# Mutational analysis of a minibinder against a Methylococcaceae host attachment protein

The target is the host attachment protein from Methylococcaceae.

Target sequence: MFKTWVVAAESSRARIFAIDNRLNPLKEIDDLVHAEGRAKEQDLTSDRPGRMLNSSTEGRHDYEKPQDAKQHEAQVFAKRVADRLEQARVNGDCLSLILIAAPEFLGLLRQALSGPTAKLVSKTLDKNLVQKTEQEIRSYIFS

Starting binder sequence: SLEELLRRFERLVIRFRMGDESVLEETKKLLEEFVEYIRREKPEAYEKLKDKIKELEEMYPKIKDKEQMWDFFMLFEEIYILAQQ

Co-folded model of the target and the binder:
């Protein structure tokens, strides 16, 4: 059977499923959470002012913009997800990938994938389905 | 055998994903062999699956990219599994 993995991801969480075939439900095999990204996102929305010590390249700000820190943590998490998928490819656990993420994170994930792992991508859905049930995710894949 | 046809199609899906669009002609031949095998060797399965087989045949000319090829393969595999029962 053709081993296919499904990654439903956002900037701080990725759920990974295996598809055996079109008749069987998806089997969740991993659930990756980036706690640092969630903590920084909460800080960016809190009343507590953020203290940023980074110099700006233009000298316009004495602090790091909250969007730059959020983007950095999303890039870190995308790399972690990509490394997990690379391990699956190398181990022969995965022969095909479906990537499901909103466009911004999908782009980060694609950039983080190695060439050989990126070639496994057979389908993409540019939606954030991380909080959906297995049955709902499956319905988006096969609709 | 049906298993041999499935293995052949798995290889075509990989080649198509790698950019080899010449596989579409081979896919048509493989589809024809698959349907004929089921009709000849598994006539009761053919009758139960004829709507799904028609759906598969209607998908073939619409294949333009790797996502449509993957969708086609998944239906092909479903029919394979059901025909083996």
């Amino acid at each position: 059977m053709f081993k296919t993995w499904v990654v439903a991801a956002e900037s701080s969480r990725a759920r990974i499923f295996a598809i055996d075939n079109r008749l069987n439900p998806l089997k969740e095999i991993d659930d990756l959470v980036h706690a640092e990204g969630r903590a920084k996102e909460q800080d960016l929305t809190s009343d507590r002012p953020g203290r940023m010590l980074n110099s700006s390249t233009e000298g316009r700000h004495d602090y790091e913009k909250p969007q730059d820190a959020k983007q950095h943590e999303a890039q870190v998490f995308a790399k972690r997800v990509a490394d997990r998928l690379e391990q699956a490819r190398v181990n022969g656990d995965c022969l095909s990938l479906i990537l499901i993420a909103a466009p911004e994170f999908l782009g980060l994930l694609r950039q983080a994938l190695s060439g050989p792992t990126a070639k496994l991508v057979s389908k993409t859905l540019d939606k954030n389905l991380v909080q959906k049930t297995e049955q709902e995710i499956r319905s988006y894949i096969f609709s | 055998s049906l298993e041999e046809l499935l293995r052949r199609f798995e290889r075509l899906v990989i080649r198509f994903r790698m950019g080899d669009e010449s596989v579409l002609e081979e896919t048509k031949k493989l589809l024809e062999e698959f349907v004929e095998y089921i009709r000849r060797e598994k006539p009761e399965a053919y009758e139960k699956l004829k709507d799904k087989i028609k759906e598969l045949e209607e998908m073939y000319p619409k294949i333009k990219d790797k996502e449509q090829m993957w969708d086609f393969f998944m239906l092909f595999e479903e029919i394979y599994i059901l025909a083996q029962q």

Every structure and binding outcome described here is a computational prediction rather than a measurement.

1. Mutating Ile81 to Leu, in helix 4 of the binder, yields a looser predicted binder than the starting sequence. Both isomers rest against target Asn21 and Leu23, so the local contacts do not explain the difference. Elsewhere, binder Arg17 loses its hydrogen bond to the backbone of target Lys119, which may contribute. The starting design remains the parent sequence.

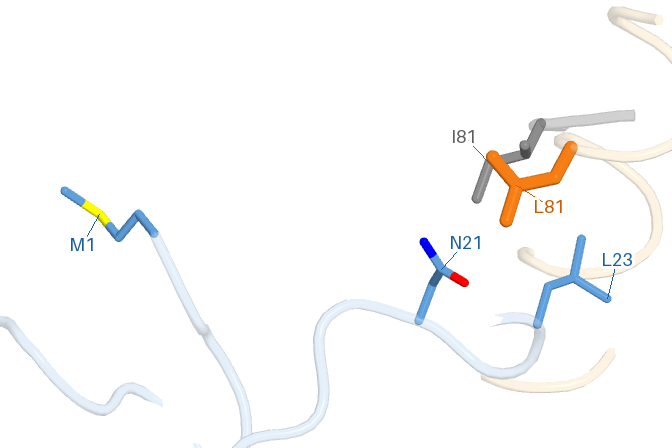
Binder Ile81 to Leu beside target Met1, Asn21 and Leu23, with the old side chain in gray, the new one in orange and target residues in blue. Dashes in these pictures mark polar contacts in a single prediction; a bond that most other predictions lack is treated as absent in the text.

2. Glu77 to Tyr, in binder helix 4, is likely to be highly detrimental to binding relative to the parent sequence. The glutamate lies against target Met1, whereas the mutant cannot be placed reliably on the target. A bulky aromatic ring may fit poorly where a flexible, charged side chain sat. The mutation is discarded.

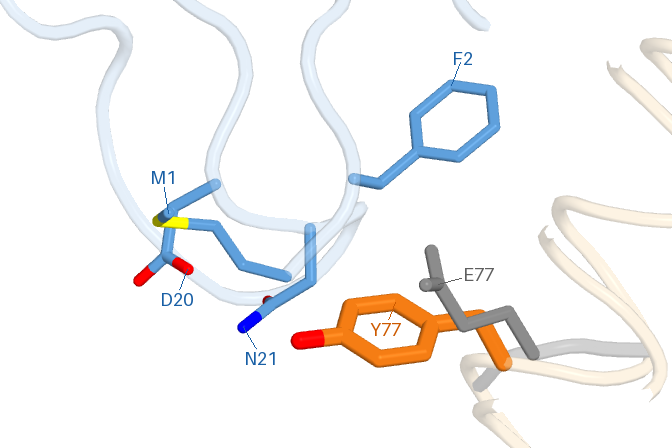
Binder Glu77 to Tyr, with target Met1, Phe2, Asp20 and Asn21.

3. With Ile14 to Met in binder helix 1 and Leu75 to Asp in helix 4, modelled binding drops sharply. In the parent sequence, Ile14 touches target Phe2 and Leu75 only grazes target Arg22; the mutant has no dependable binding geometry. Aspartate is a poor helix former and could unsettle helix 4, but the two effects cannot be separated. Neither mutation is kept.

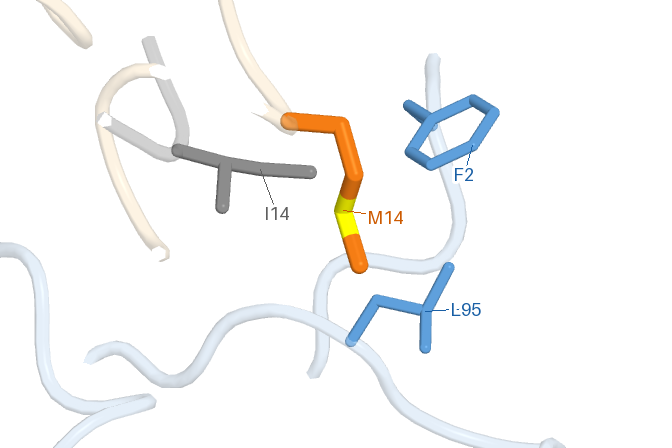
Binder Ile14 to Met, with target Phe2 and Leu95.

4. The mutant combining Glu78 to Lys and Tyr80 to Phe, both in binder helix 4, is predicted to bind far more weakly than the parent sequence. Glu78 originally forms a salt bridge with target Arg22 and touches target Leu23, while Tyr80 meets target Met1. The mutant's position is uncertain. Lysine might repel the arginine, although removing the tyrosine hydroxyl could also matter. The pair is dropped.

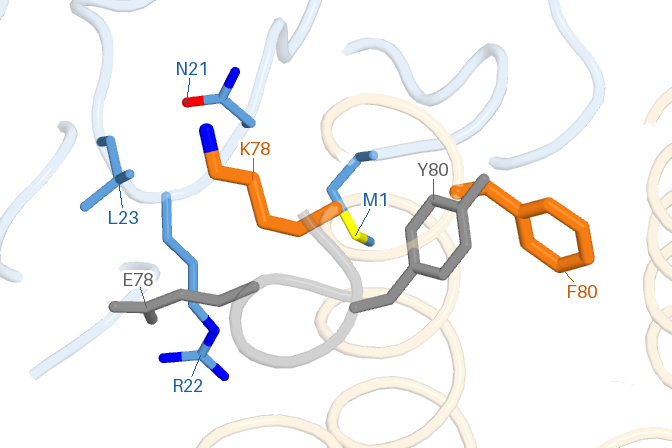
Binder Glu78 to Lys and Tyr80 to Phe, with target Met1, Asn21, Arg22 and Leu23.

5. For Glu67 to Ser with Met74 to Phe, both in binder helix 4, the predicted effect is strongly favorable. Ser67 still touches target Lys123, but exchanges the glutamate's hydrogen bond to the backbone of target Thr124 for a backbone-to-backbone bond with target Ser122. Phe74 retains methionine's contacts with target Arg22 and Phe142, leaves Asn21, and reaches Phe2, Thr4 and Ile19. The ring plausibly fills this largely hydrophobic patch better, and the small serine may let the backbones approach, though their shares of the gain are unresolved. Both mutations enter the parent sequence.

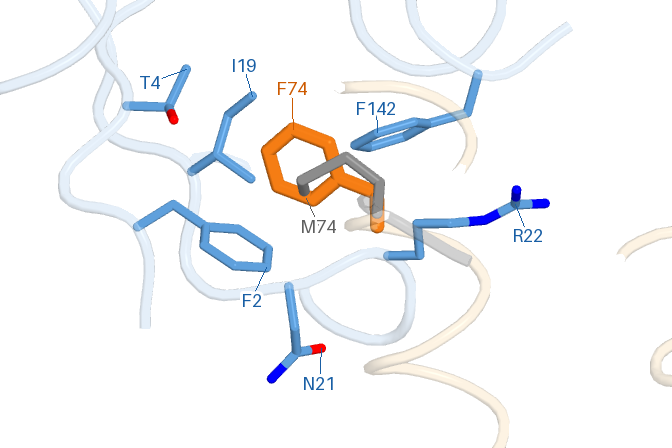
Binder Met74 to Phe, with target Phe2, Thr4, Ile19, Asn21, Arg22 and Phe142.

6. If Glu10 to Tyr in binder helix 1 is tested with Glu77 to Phe in helix 4, the mutant is expected to come out far behind the parent sequence. Both glutamates contact target Met1, and Glu77 also meets target Phe2. No trustworthy complex emerges with the aromatic replacements, which may crowd the target's amino terminus or remove useful negative charge near it. Neither is retained.

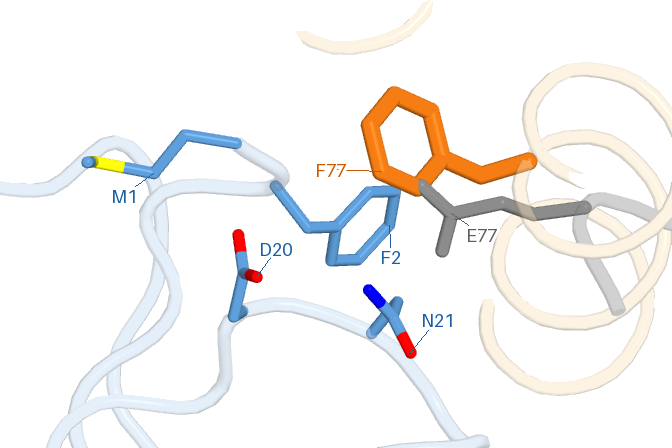
Binder Glu77 to Phe, with target Met1, Phe2, Asp20 and Asn21.

7. Glu10 to Ala, applied alone to binder helix 1, yields a much looser predicted binder. Alanine touches target Phe2 instead of Met1. Binder Trp70 shifts from target Phe2 toward Thr4 and Ile19, while binder Arg17 and Lys66 lose their packing against target Leu95 and Ser122, respectively. Glutamate's length or charge may therefore help to seat the wider interface, and Glu10 stays.

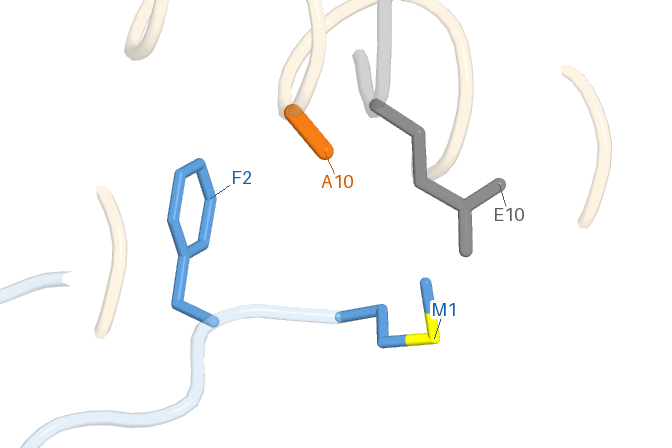
Binder Glu10 to Ala, with target Met1 and Phe2.

8. Leu6 to Phe in binder helix 1, together with Ile81 to Leu in helix 4, is predicted to be about neutral for binding. Position 6 still meets target Met1, and position 81 still lies against target Asn21 and Leu23, consistent with one hydrophobic side chain standing in for another. Leu81 was unfavorable in mutant 1, so either Phe6 or the altered parent sequence may offset its cost. The parent sequence is unchanged.

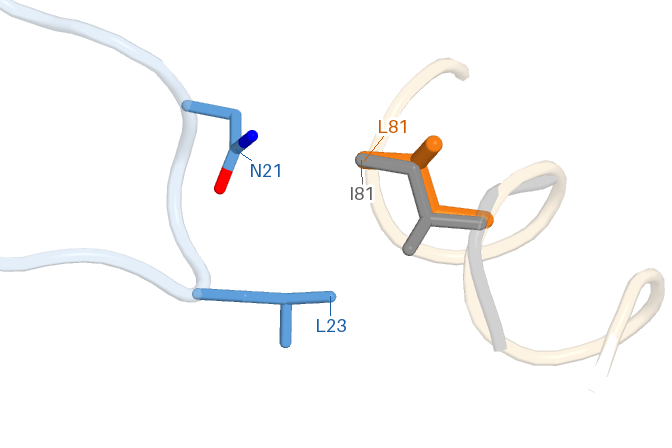
Binder Ile81 to Leu, with target Asn21 and Leu23.

9. With Phe74 to Trp and Leu82 to Trp in binder helix 4, computed binding falls steeply. Trp74 keeps target Ile19, Arg22 and Phe142 but trades Phe2 and Thr4 for Met1 and Asn21. Trp82 touches target Leu23 as leucine did, while binder Ser67 loses its packing against target Lys123. The larger rings may push the helix out of its preferred fit, and either could be responsible. Both are rejected.

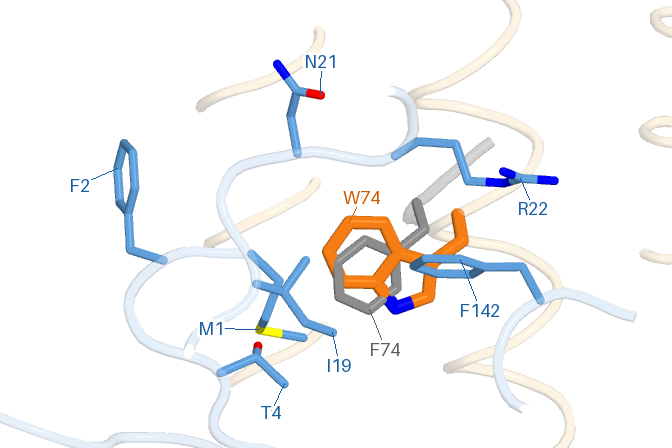
Binder Phe74 to Trp, with target Met1, Phe2, Thr4, Ile19, Asn21, Arg22 and Phe142.

10. The mutant carrying Ser67 to His and Leu75 to Thr, in binder helix 4, has far weaker predicted binding than the parent sequence. Beforehand, Ser67 bonds through its backbone to target Ser122 and touches target Lys123, and Leu75 leans on target Arg22. The mutant's contacts cannot be assigned reliably. Histidine might obstruct the close backbone approach, or β-branched threonine might weaken the helix. Neither is carried forward.

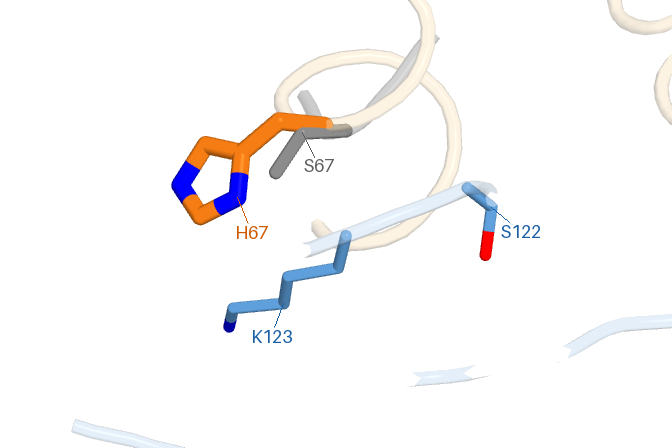
Binder Ser67 to His, with target Ser122 and Lys123.

11. For binder Phe74 to Val alone, the computed effect is strongly unfavorable. Valine still reaches target Arg22 and Phe142, but no longer Phe2, Thr4 or Ile19. This single mutation isolates position 74 and suggests that a short, branched side chain, although hydrophobic, leaves too much of the patch uncovered. The parent sequence keeps its phenylalanine.

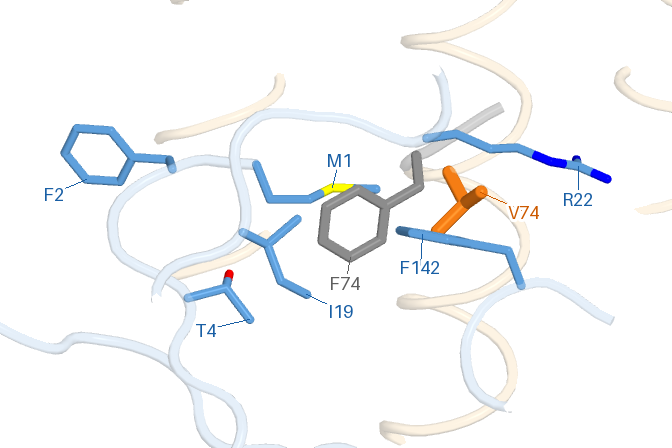
Binder Phe74 to Val, with target Met1, Phe2, Thr4, Ile19, Arg22 and Phe142.

12. If Leu6 to Ala in binder helix 1 is tested with Phe73 to Leu in helix 4, the mutant is expected to fall behind the parent sequence. Ala6 gives up the contact with target Met1 and finds no stable alternative. Leu73 still touches target Phe2, but without an aromatic ring. Reduced hydrophobic coverage at either site could account for the decline, and both mutations are set aside.

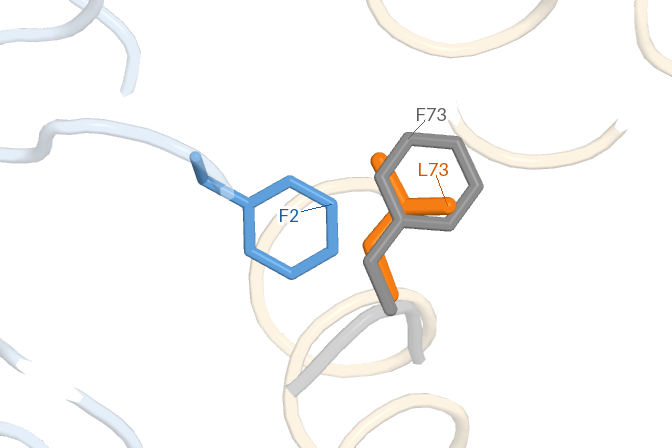
Binder Phe73 to Leu, with target Phe2.

13. Glu78 to Ile, in binder helix 4, yields a far looser binder in the prediction. Glutamate lies along target Arg22 and Leu23 and pairs with the arginine's charge, whereas the mutant settles into no reliable arrangement. Isoleucine cannot make the salt bridge, but it is also β-branched and less flexible, so the loss may reflect shape rather than charge alone. The mutation is not adopted.

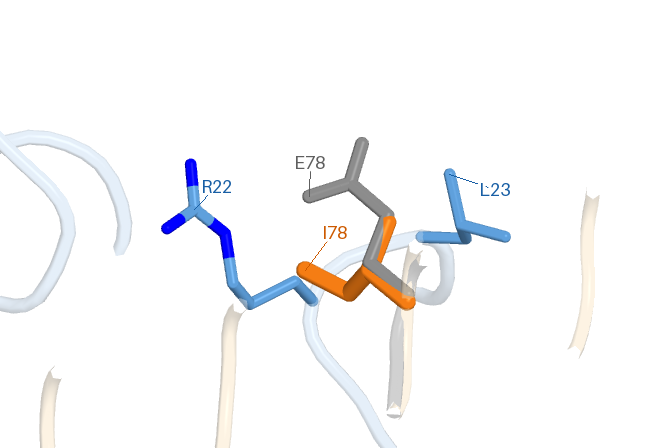
Binder Glu78 to Ile, overlaid on the earlier design's pose, with target Arg22 and Leu23.

14. Arg17 to Gln in binder helix 1, with Glu78 to Met in helix 4, is predicted to be beneficial relative to the parent sequence. Where arginine rested on target Leu95, Gln17 hydrogen-bonds to target Ser122 and the backbone of target Leu120. Met78 forfeits the salt bridge but stays against target Arg22 and Leu23, perhaps because its unbranched chain can follow glutamate's path. Binder Ile14 also gains contact with target Phe2 and Leu95, and binder Ser67 now hydrogen-bonds to target Lys123. Neither mutation can be credited alone, but the salt bridge appears dispensable in this combination. Both join the parent sequence.

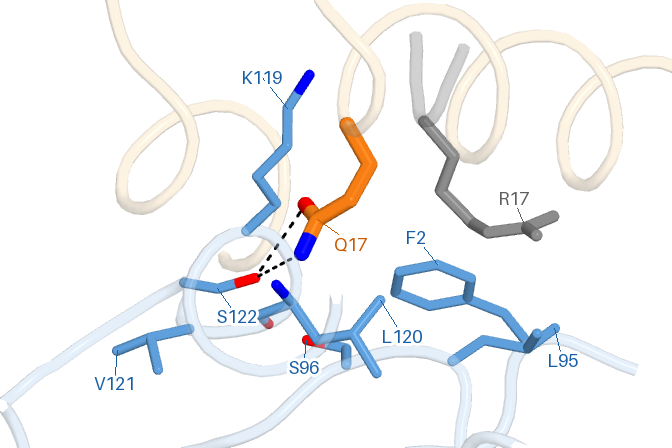
Binder Arg17 to Gln, with target Phe2, Leu95, Ser96 and Lys119 through Ser122.

15. With Phe74 to Tyr in binder helix 4, modelled binding rises. In the current parent sequence, Phe74 contacts target Ile19, Asn21 and Phe142. Tyrosine exchanges target Asn21 for Phe2 and adds a hydrogen bond to target Thr4. It probably suits the site because its ring preserves the hydrophobic packing while its hydroxyl finds a polar partner within the same patch. Tyr74 is carried forward.

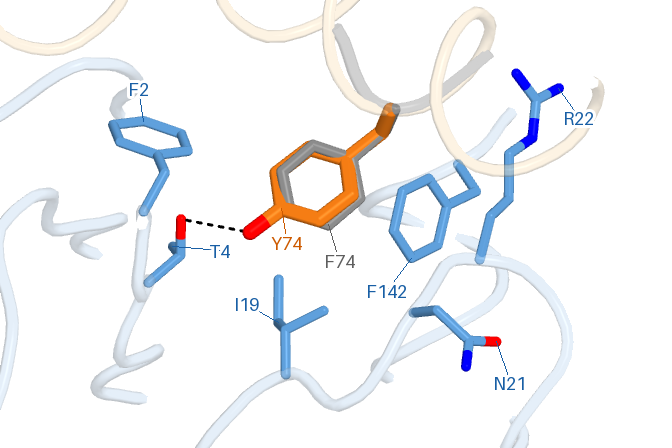
Binder Phe74 to Tyr, with target Phe2, Thr4, Ile19, Asn21, Arg22 and Phe142.

16. The mutant with Asp71 to Tyr and Leu75 to Glu, in binder helix 4, is predicted to bind much more weakly than the parent sequence. Asp71 forms a salt bridge with target Lys123, while Leu75 only brushes target Arg22. The mutant has no well-defined placement on the target. Loss of the charge pair is a plausible cause, but so is replacing leucine with a polar residue, a feature shared with mutants 3 and 10. Both mutations are discarded.

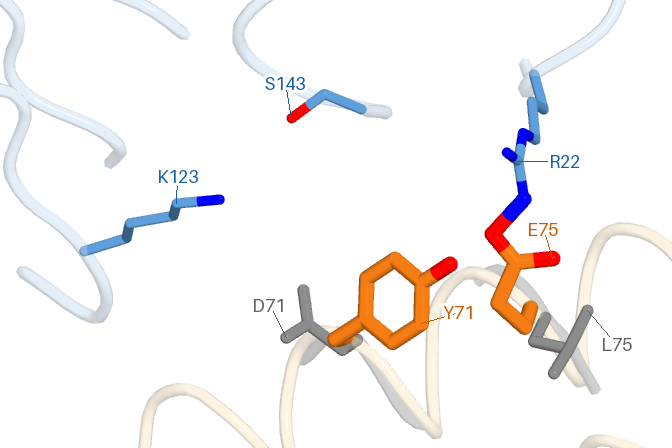
Binder Asp71 to Tyr and Leu75 to Glu, with target Arg22, Lys123 and Ser143.

The best design overall is mutant 15, which differs from the start by Arg17 to Gln, Glu67 to Ser, Met74 to Tyr and Glu78 to Met. Its predicted binding is far better than that of the starting design, and its interface is modelled with confidence.

Final binder sequence: SLEELLRRFERLVIRFQMGDESVLEETKKLLEEFVEYIRREKPEAYEKLKDKIKELEEMYPKIKDKSQMWDFFYLFEMIYILAQQ

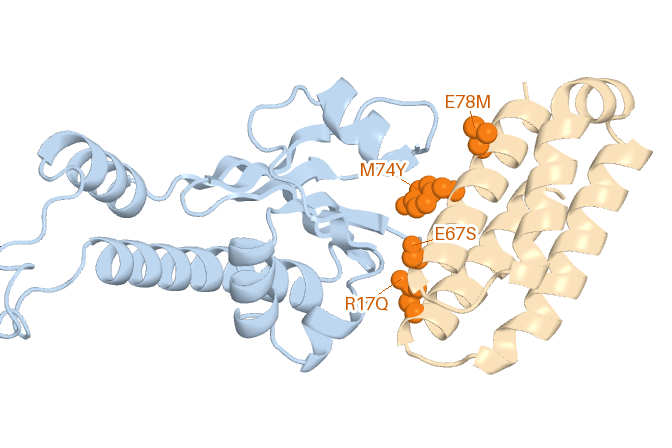
The whole final complex, with the target in pale blue, the binder in pale orange and the side chains that differ from the start as orange spheres.

The predictions favor a binder whose helix 4 presents aromatic side chains to the hydrophobic surface around target Phe2, Ile19 and Phe142. Tyrosine is the best residue tried at binder position 74, where it also hydrogen-bonds to target Thr4. Binder Trp70, which was never varied, spans this surface and extends to target Ile98 and Ile141. Binder Val13 and Phe73 help cover target Phe2, and glutamate is preferred at binder positions 10 and 77, near the target's amino terminus.

On one flank, the predictions favor polar partners for target Ser122 and Lys123: a hydrogen-bonding Gln17, a small Ser67 and an acidic Asp71 on the binder, although none was tested alone. On the other, they favor hydrophobic cover for target Leu23 from a flexible Met78, alongside binder Ile81 and Leu82. The single mutations to avoid in the binder are alanine at 10, valine at 74, tyrosine at 77 and isoleucine at 78, and leucine at 81 offers no gain. With less certainty, because they appeared only in pairs, the predictions also disfavor tryptophan at 74 or 82, histidine at 67, lysine at 78, smaller side chains at 6 and 73, and polar replacements for Leu75.